Tuning a nanobody against CyaY

The target was the iron-sulfur cluster assembly protein CyaY from Sutterellaceae.

Target sequence: MTETEFLEASEALMQQVENAVDAAELDVECDRTGNVLTIEADSGEQIVINRHTPTQQMWLATRKGGLHFENSDGKWRNTRDGTTFESALQAALNFVCEEDVSFSLD

Starting nanobody, numbered sequentially rather than by an antibody scheme: QVQLVESGGGLVRPGGSLRLSCAASGSSSIAAIMGWYRQAPGKQRELVARIYSDGDTDYADSVKGRFTISRDNAKNAVYLQMNSLKPEDTAVYYCNALLVGRRPGEYWGQGTQVTVSS

Structure prediction before any mutation:
């Protein structure tokens, strides 16, 4: 993947996350500053999504830890176990909201 | 404001050892991912070692068996033990972290020079 292709695909993913969080009407605040997208629940718990250009990865972190995702054939998958970014984001949202929430990237 | 502060760089002879340290100053944030990258003159910055919050690690092939990354979660610190140093390890070494909490985001240190020469 070229750097340009990475920047385009990662920007699309970050926009998709912002739009999906807004559409789900969750009790969270979503804020974007450059390469960092932060989702904060009322409890103060956060999801931090970071575009990491040196490795061409998307990073996702909560206070429980961090995950890396690489794009392969248009899909973002965890570099260690192949799980999807959407699955990881769903789990992160359930964690910070302290309940199972309705959410979809579509 | 959060700063990553590196230390431990310097000049060593081939076969020598150095230990790099990096800590996030003035923060109660949690470092979810920490790592070391290096850049030699005229080259791109490259991953050296990375450590996850669960203790799992990634190493560049060129340093496997010689370098060991570790972290101290209580101090938000990461360390790189560099053994059997070679002239090709000469570079500026940068600390990188993804923080969660009070000031979330990606942070880079200013770099510390490592020079391996006779």
């Amino acid at each position: 993947m070229t750097e340009t292709e990475f920047l385009e695909a990662s920007e699309a993913l970050m926009q998709q996350v912002e739009n999906a969080v807004d559409a789900a009407e969750l009790d969270v605040e979503c804020d974007r500053t450059g390469n960092v997208l932060t989702i904060e629940a009322d409890s103060g718990e956060q999801i931090v999504i970071n575009r990491h250009t040196p490795t061409q990865q998307m990073w996702l972190a909560t206070r429980k830890g961090g995950l890396h995702f690489e794009n392969s054939d248009g899909k973002w998958r965890n570099t260690r176990d192949g799980t999807t970014f959407e699955s990881a984001l769903q789990a992160a949202l359930n964690f910070v909201c302290e309940e199972d929430v309705s959410f979809s990237l579509d | 404001q959060v700063q990553l502060v590196e230390s431990g760089g310097g000049l060593v002879r081939p076969g020598g050892s150095l230990r790099l340290s990096c800590a996030a100053s003035g923060s109660s944030s949690i470092a979810a991912i920490m790592g070391w990258y290096r850049q030699a003159p005229g080259k791109q910055r490259e991953l050296v070692a990375r450590i996850y919050s669960d203790g799992d690690t990634d190493y560049a092939d060129s340093v496997k068996g010689r370098f060991t990354i570790s972290r101290d979660n209580a101090k938000n610190a990461v360390y790189l033990q560099m053994n059997s140093l070679k002239p090709e390890d000469t570079a500026v070494y940068y600390c990188n972290a993804l923080l969660v909490g009070r000031r979330p985001g990606e942070y880079w240190g200013q770099g510390t020079q490592v020079t391996v020469s006779s």

All structures and outcomes described here were computed, and none was measured in an experiment.

The first mutant carried P104->I in CDR3 of the starting nanobody, which served as the initial reference. The proline had rested against target Q46. The replacement was predicted to weaken binding and was dropped. No reliable bound arrangement emerged, so contacts could not explain the loss, though the proline ring may have helped hold the loop in shape.

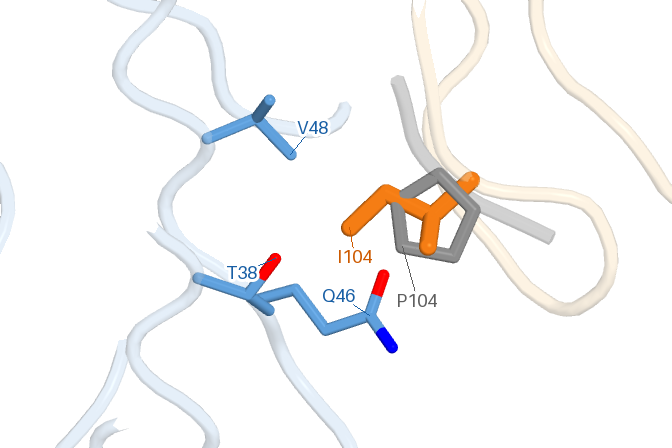
P104->I is shown near target T38, Q46 and V48, with the old side chain in gray, the new one in orange and target residues in blue. Dashes in these pictures mark polar contacts in a single prediction; the text goes by what most predictions agree on, which may be fewer bonds.

The second mutant combined I33->L in CDR1, S53->L in CDR2 and R103->D in CDR3. Binder I33 had lain against target W59, G66 and H68, S53 had grazed target K64, G65 and G66, and R103 had no lasting contact. This mutant was predicted to bind more tightly and became the reference. L33 kept the same partners and D103 remained unengaged, while L53 settled against target K64 and G65, and binder Y37 picked up target T55. Leucine's longer, nonpolar reach at 53 plausibly helped, but the three effects were not separated.

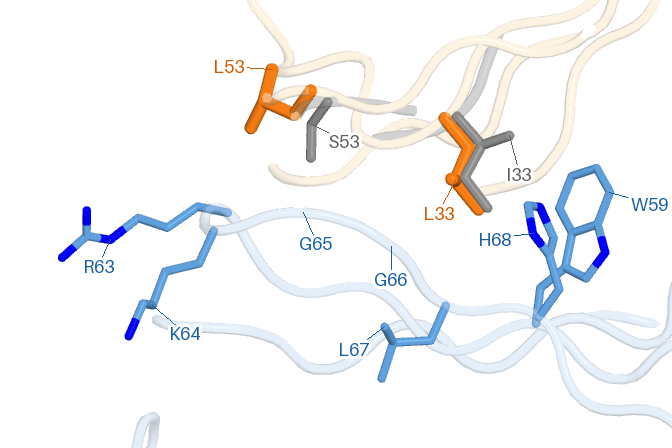
I33->L and S53->L are shown with target W59 and the stretch from R63 to H68.

Next came L33->S, D56->E and G105->D together. Binder L33 had covered target W59, G66 and H68, D56 in CDR2 had formed a salt bridge with target R80, and G105 in CDR3 had skimmed target V36 and V48. Binding was predicted to weaken sharply, and the reference stood. The mutant could not be placed with confidence. Stripping nonpolar cover from a tryptophan or putting a charge beside two valines could each be costly, as could lengthening the acidic side chain.

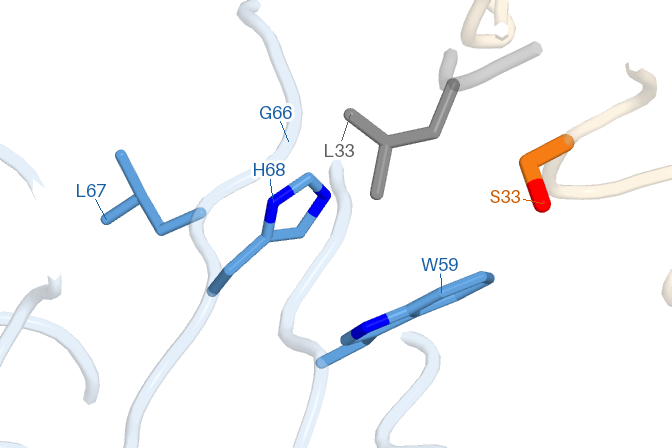
L33->S appears beside target W59, G66 and H68.

The fourth mutant made one replacement, L98->I, where the CDR3 leucine had sat on target strand residues V48, N50, W59 and A61. It was predicted to bind far more weakly and was set aside. There was no dependable complex to inspect. Because the two side chains are isomers, shape was the likely problem: isoleucine branches closer to the backbone.

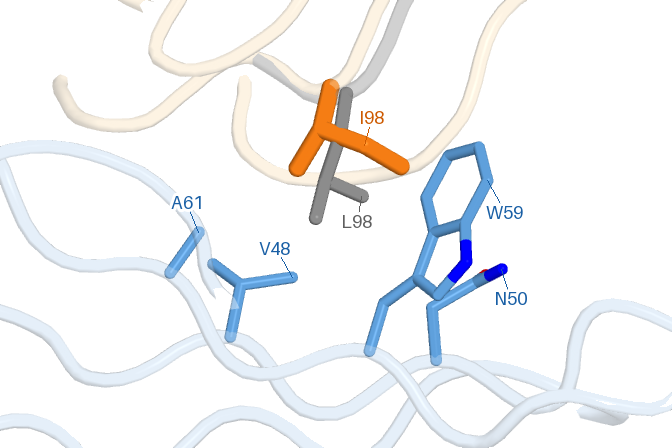
L98->I is shown among target V48, N50, W59 and A61.

G105->S then added a small side chain to the CDR3 glycine that had only brushed target V36 and V48. The replacement was predicted to weaken binding greatly and was not kept. Its binding geometry was left uncertain. Glycine may have allowed a backbone turn or a close approach that suited serine less well.

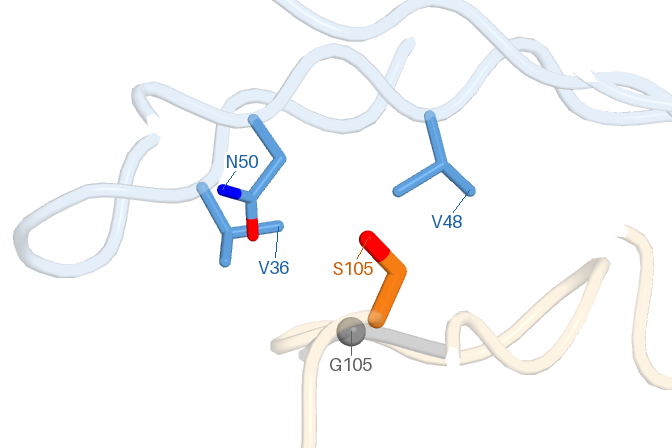
G105->S is laid onto the reference's pose near target V36, V48 and N50.

The sixth mutant, L33->H, changed the CDR1 leucine lying against target W59, G66 and H68. Much weaker binding was predicted, so leucine stayed. No trustworthy placement was found. A flat, polar ring was probably a poor substitute for an aliphatic side chain on this patch.

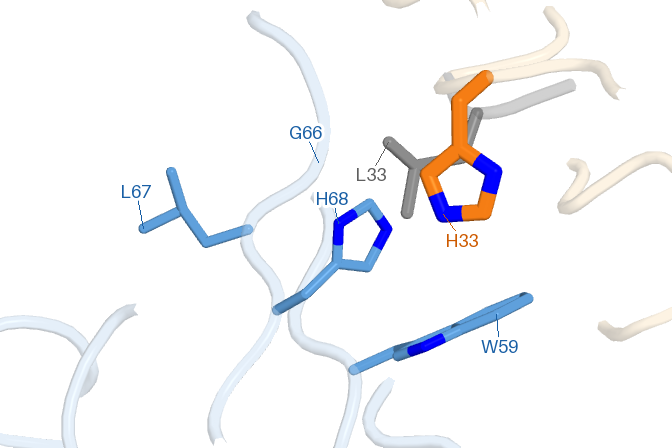
L33->H appears with target W59, G66 and H68.

The seventh mutant altered CDR3 with L98->F, V100->I and P104->S. Binder L98 had contacted target V48, N50, W59 and A61, V100 had nestled against target V48, A61 and T62, and P104 had met target Q46. The combination was predicted to bind much more weakly and was discarded. With no credible bound structure, crowding by the larger side chains could not be distinguished from the loss of proline's stiffness.

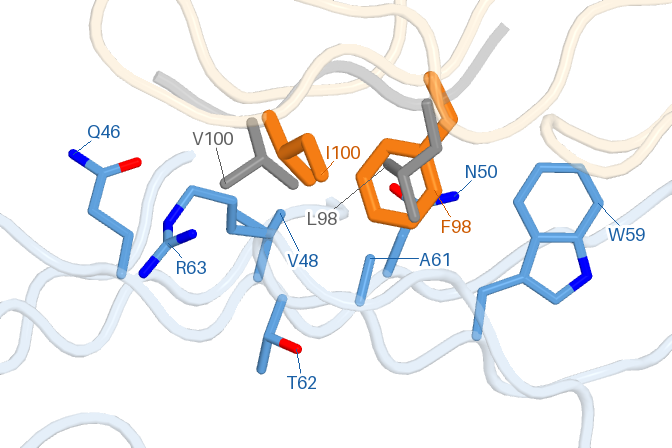
L98->F and V100->I are shown near target V48, N50, W59, A61 and T62.

Y52->G removed a CDR2 tyrosine that had hydrogen-bonded to target H68 and leaned on both H68 and R80. This replacement was predicted to strengthen binding, and the mutant became the reference. G52 made no consistent contact, so its own interactions did not explain the gain. Perhaps the ring had hindered its neighbors, or glycine let the loop relax. A residue could evidently make attractive contacts and still be worth replacing.

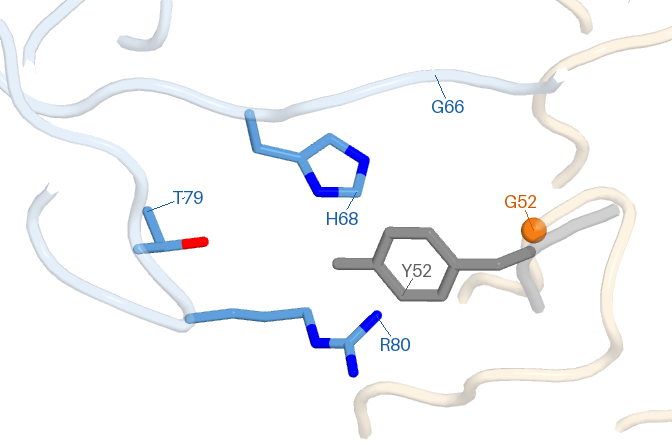
Y52->G is shown with target G66, H68, T79 and R80.

The ninth mutant carried R50->W. This CDR2 arginine had hydrogen-bonded to target Q57 and lain against target H68. The mutant was predicted to bind far more weakly, and arginine was retained. Tryptophan touched H68 and hydrogen-bonded to it, but the link to Q57 was gone. A rigid ring probably could not match arginine's flexible polar reach.

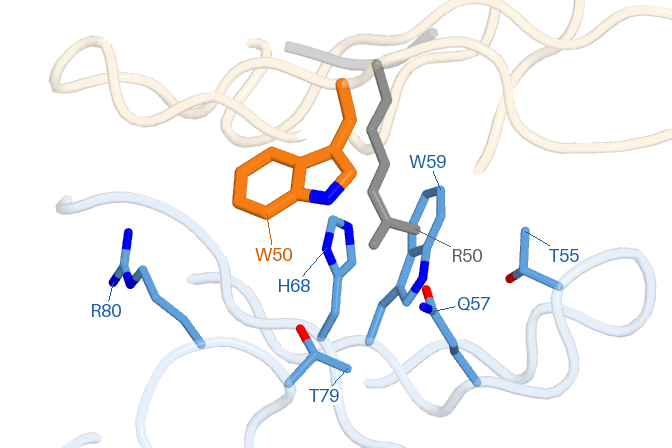
R50->W appears near target Q57, W59, H68 and R80.

G105->S was then tried on the reference containing G52, where binder G105 still lightly touched target V36 and V48. It was predicted to weaken binding, less severely than before, and was again dropped. This time a complex was available, with serine just grazing V36. So small a contact change explained little, leaving backbone freedom a plausible reason for the glycine preference.

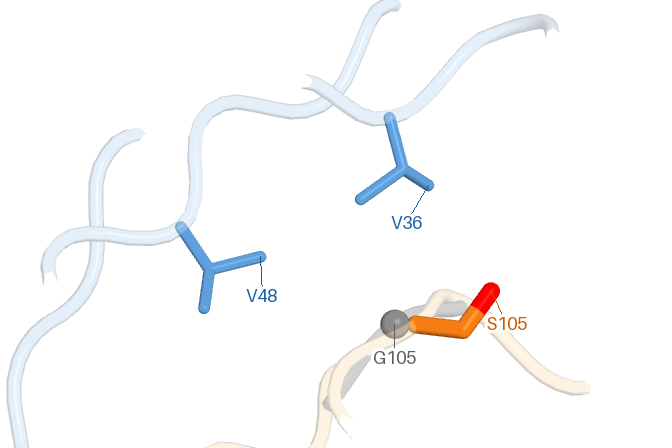
G105->S is shown beside target V36 and V48.

The eleventh mutant joined A32->G in CDR1 with V100->I and P104->A. Binder A32 had touched target G65, V100 had met target V48, A61 and T62, and P104 now rested on target T38 and Q46. Together they were predicted to weaken binding markedly, leaving the reference unchanged. I100 kept valine's partners, but G32 only skimmed target G66, and A104 made glancing contacts. Binder I30 lost target R63, binder L53 traded target G65 for R63, and binder Y37 gained target W59. Trimming two side chains may have loosened the fit, although the added bulk at 100 could also have contributed.

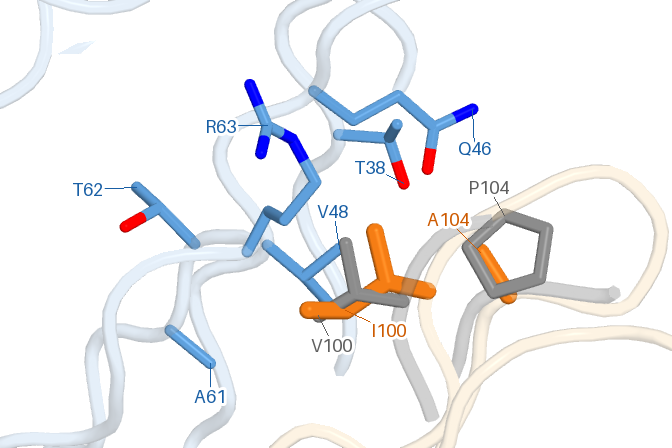
V100->I and P104->A are shown with target T38, Q46, V48, A61 and T62.

L33->I, L98->F and P104->N followed. Binder L33 and L98 had both touched target W59 and residues around it, while P104 had contacted target T38 and Q46. This mutant was predicted to bind more weakly and was not adopted. I33 and F98 kept their predecessors' partners, and N104 hydrogen-bonded to T38 and Q46 while touching target V48. However, binder N96 lost its hydrogen bond to target H52, and binder E106 no longer lay against target N50. The new bonds may have come at the price of a poorer fit elsewhere along CDR3.

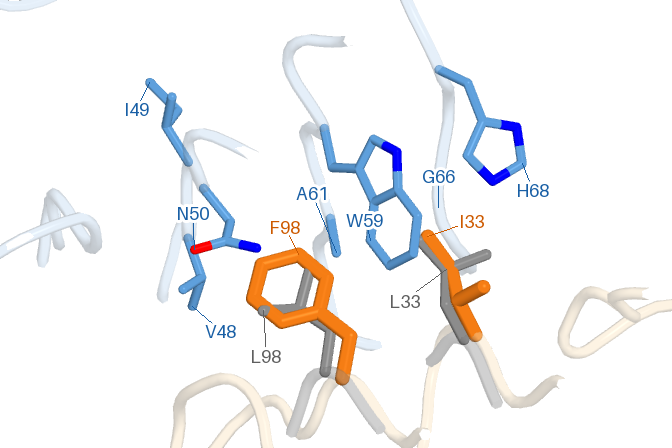
L98->F and L33->I appear among target V48, N50, W59, A61, G66 and H68.

The thirteenth mutant, V100->Y, replaced the CDR3 valine seated on target V48, A61 and T62. Binding was predicted to be far weaker, so valine remained. Tyrosine hydrogen-bonded to target E45 and the Q46 backbone and contacted target T62 and R63, but it left V48 and A61. Binder I30 and A32 also lost target R63 and G65, respectively. The ring was probably too large for valine's niche and disturbed CDR1 as it found room elsewhere.

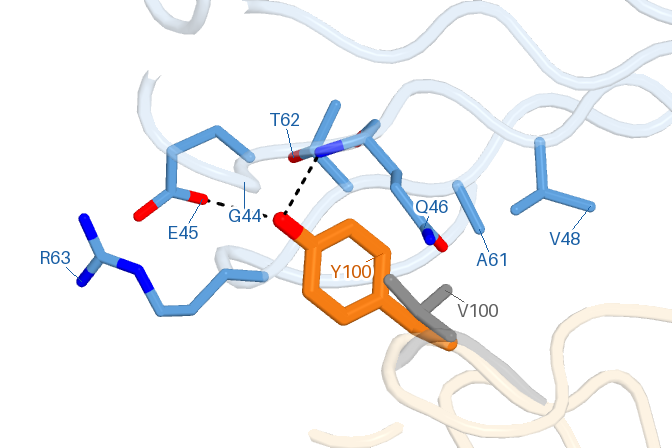
V100->Y is shown near target E45, Q46, V48, A61, T62 and R63.

L33->I was next made alone, restoring the starting residue where leucine had touched target W59, G66 and H68. The mutant was predicted to bind more tightly and became the reference. I33 kept W59 and G66 but released H68. Binder R50 gained target W59, and in the binder's framework L47 reached target T55, while Y37 exchanged its T55 contact for a hydrogen bond to target H52. Isoleucine seemingly let the surrounding surface seat better. This suggested that the second mutant had gained through its other replacements, although it still contained Y52.

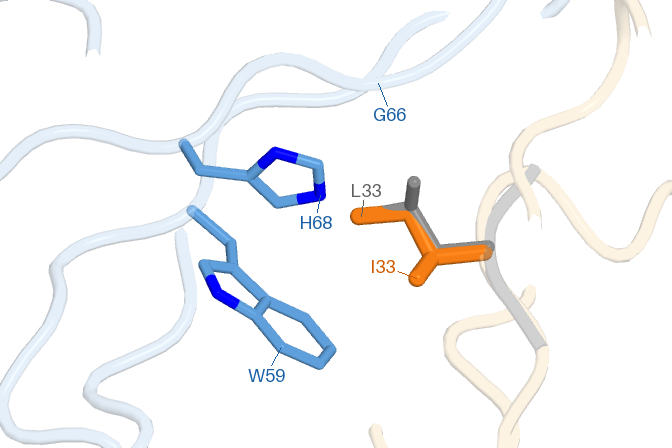
L33->I appears beside target W59, G66 and H68.

D56->Y replaced a CDR2 aspartate that had formed a salt bridge with target R80. Predicted binding was essentially unchanged, and the reference was kept. Tyrosine lay against R80 while binder D54 took up a salt bridge to it. Binder Y37 lost its hydrogen bond to target H52, and binder R50 lost its contact with target W59 and a hydrogen bond to target H68. These gains and losses may have roughly cancelled.

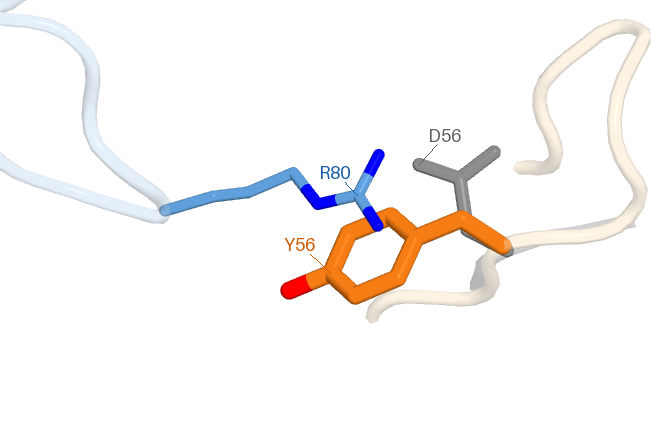
D56->Y is shown with target R80.

The sixteenth mutant combined D58->N in CDR2 with V100->T and E106->F in CDR3. Binder D58 had formed a salt bridge with target R80, V100 had sat on target V48, A61 and T62, and E106 had hydrogen-bonded to target N50 and H52. The set was predicted to weaken binding greatly and was rejected. No convincing complex resulted. Removing either acid or making position 100 more polar could have been responsible.

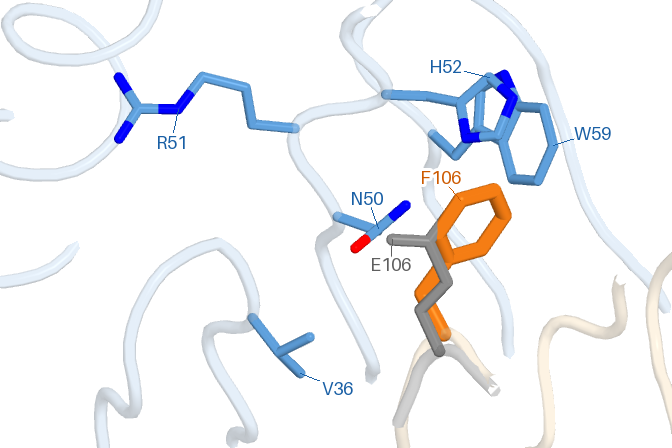
E106->F is laid onto the reference's pose near target V36, N50, H52 and W59.

The best design was therefore the fourteenth mutant, which differed from the start by Y52->G, S53->L and R103->D. It was predicted to bind far more tightly than the starting nanobody, through a confidently modelled interface.

Final sequence: QVQLVESGGGLVRPGGSLRLSCAASGSSSIAAIMGWYRQAPGKQRELVARIGLDGDTDYADSVKGRFTISRDNAKNAVYLQMNSLKPEDTAVYYCNALLVGRDPGEYWGQGTQVTVSS

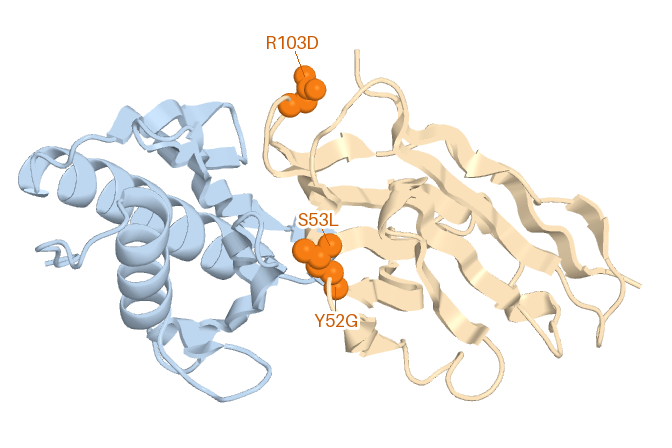
The whole final complex is shown with the target in pale blue, the binder in pale orange and the side chains that differ from the start as orange spheres.

Overall, the predictions favored compact aliphatic side chains on the target's strand surface around V48, W59 and A61, supplied by binder I33, L98 and V100. They also favored proline at binder position 104 and glycine at 105 and 52, probably for loop shape or clearance. Around this core, the best design placed L53 against target K64 and G65, used R50 to hydrogen-bond with target Q57 and H68, and used E106 to do so with target N50 and H52. Binder D56 and D58 paired with target R80, though position 56 tolerated tyrosine. The contributions of binder L53, D58, D103 and E106 were never isolated. The predictions argued against giving the binder a polar residue at 33, isoleucine at 98 or 104, a large aromatic ring at 50 or 100, or even a small side chain at 105. New hydrogen bonds did not rescue mutants that disturbed the surrounding fit.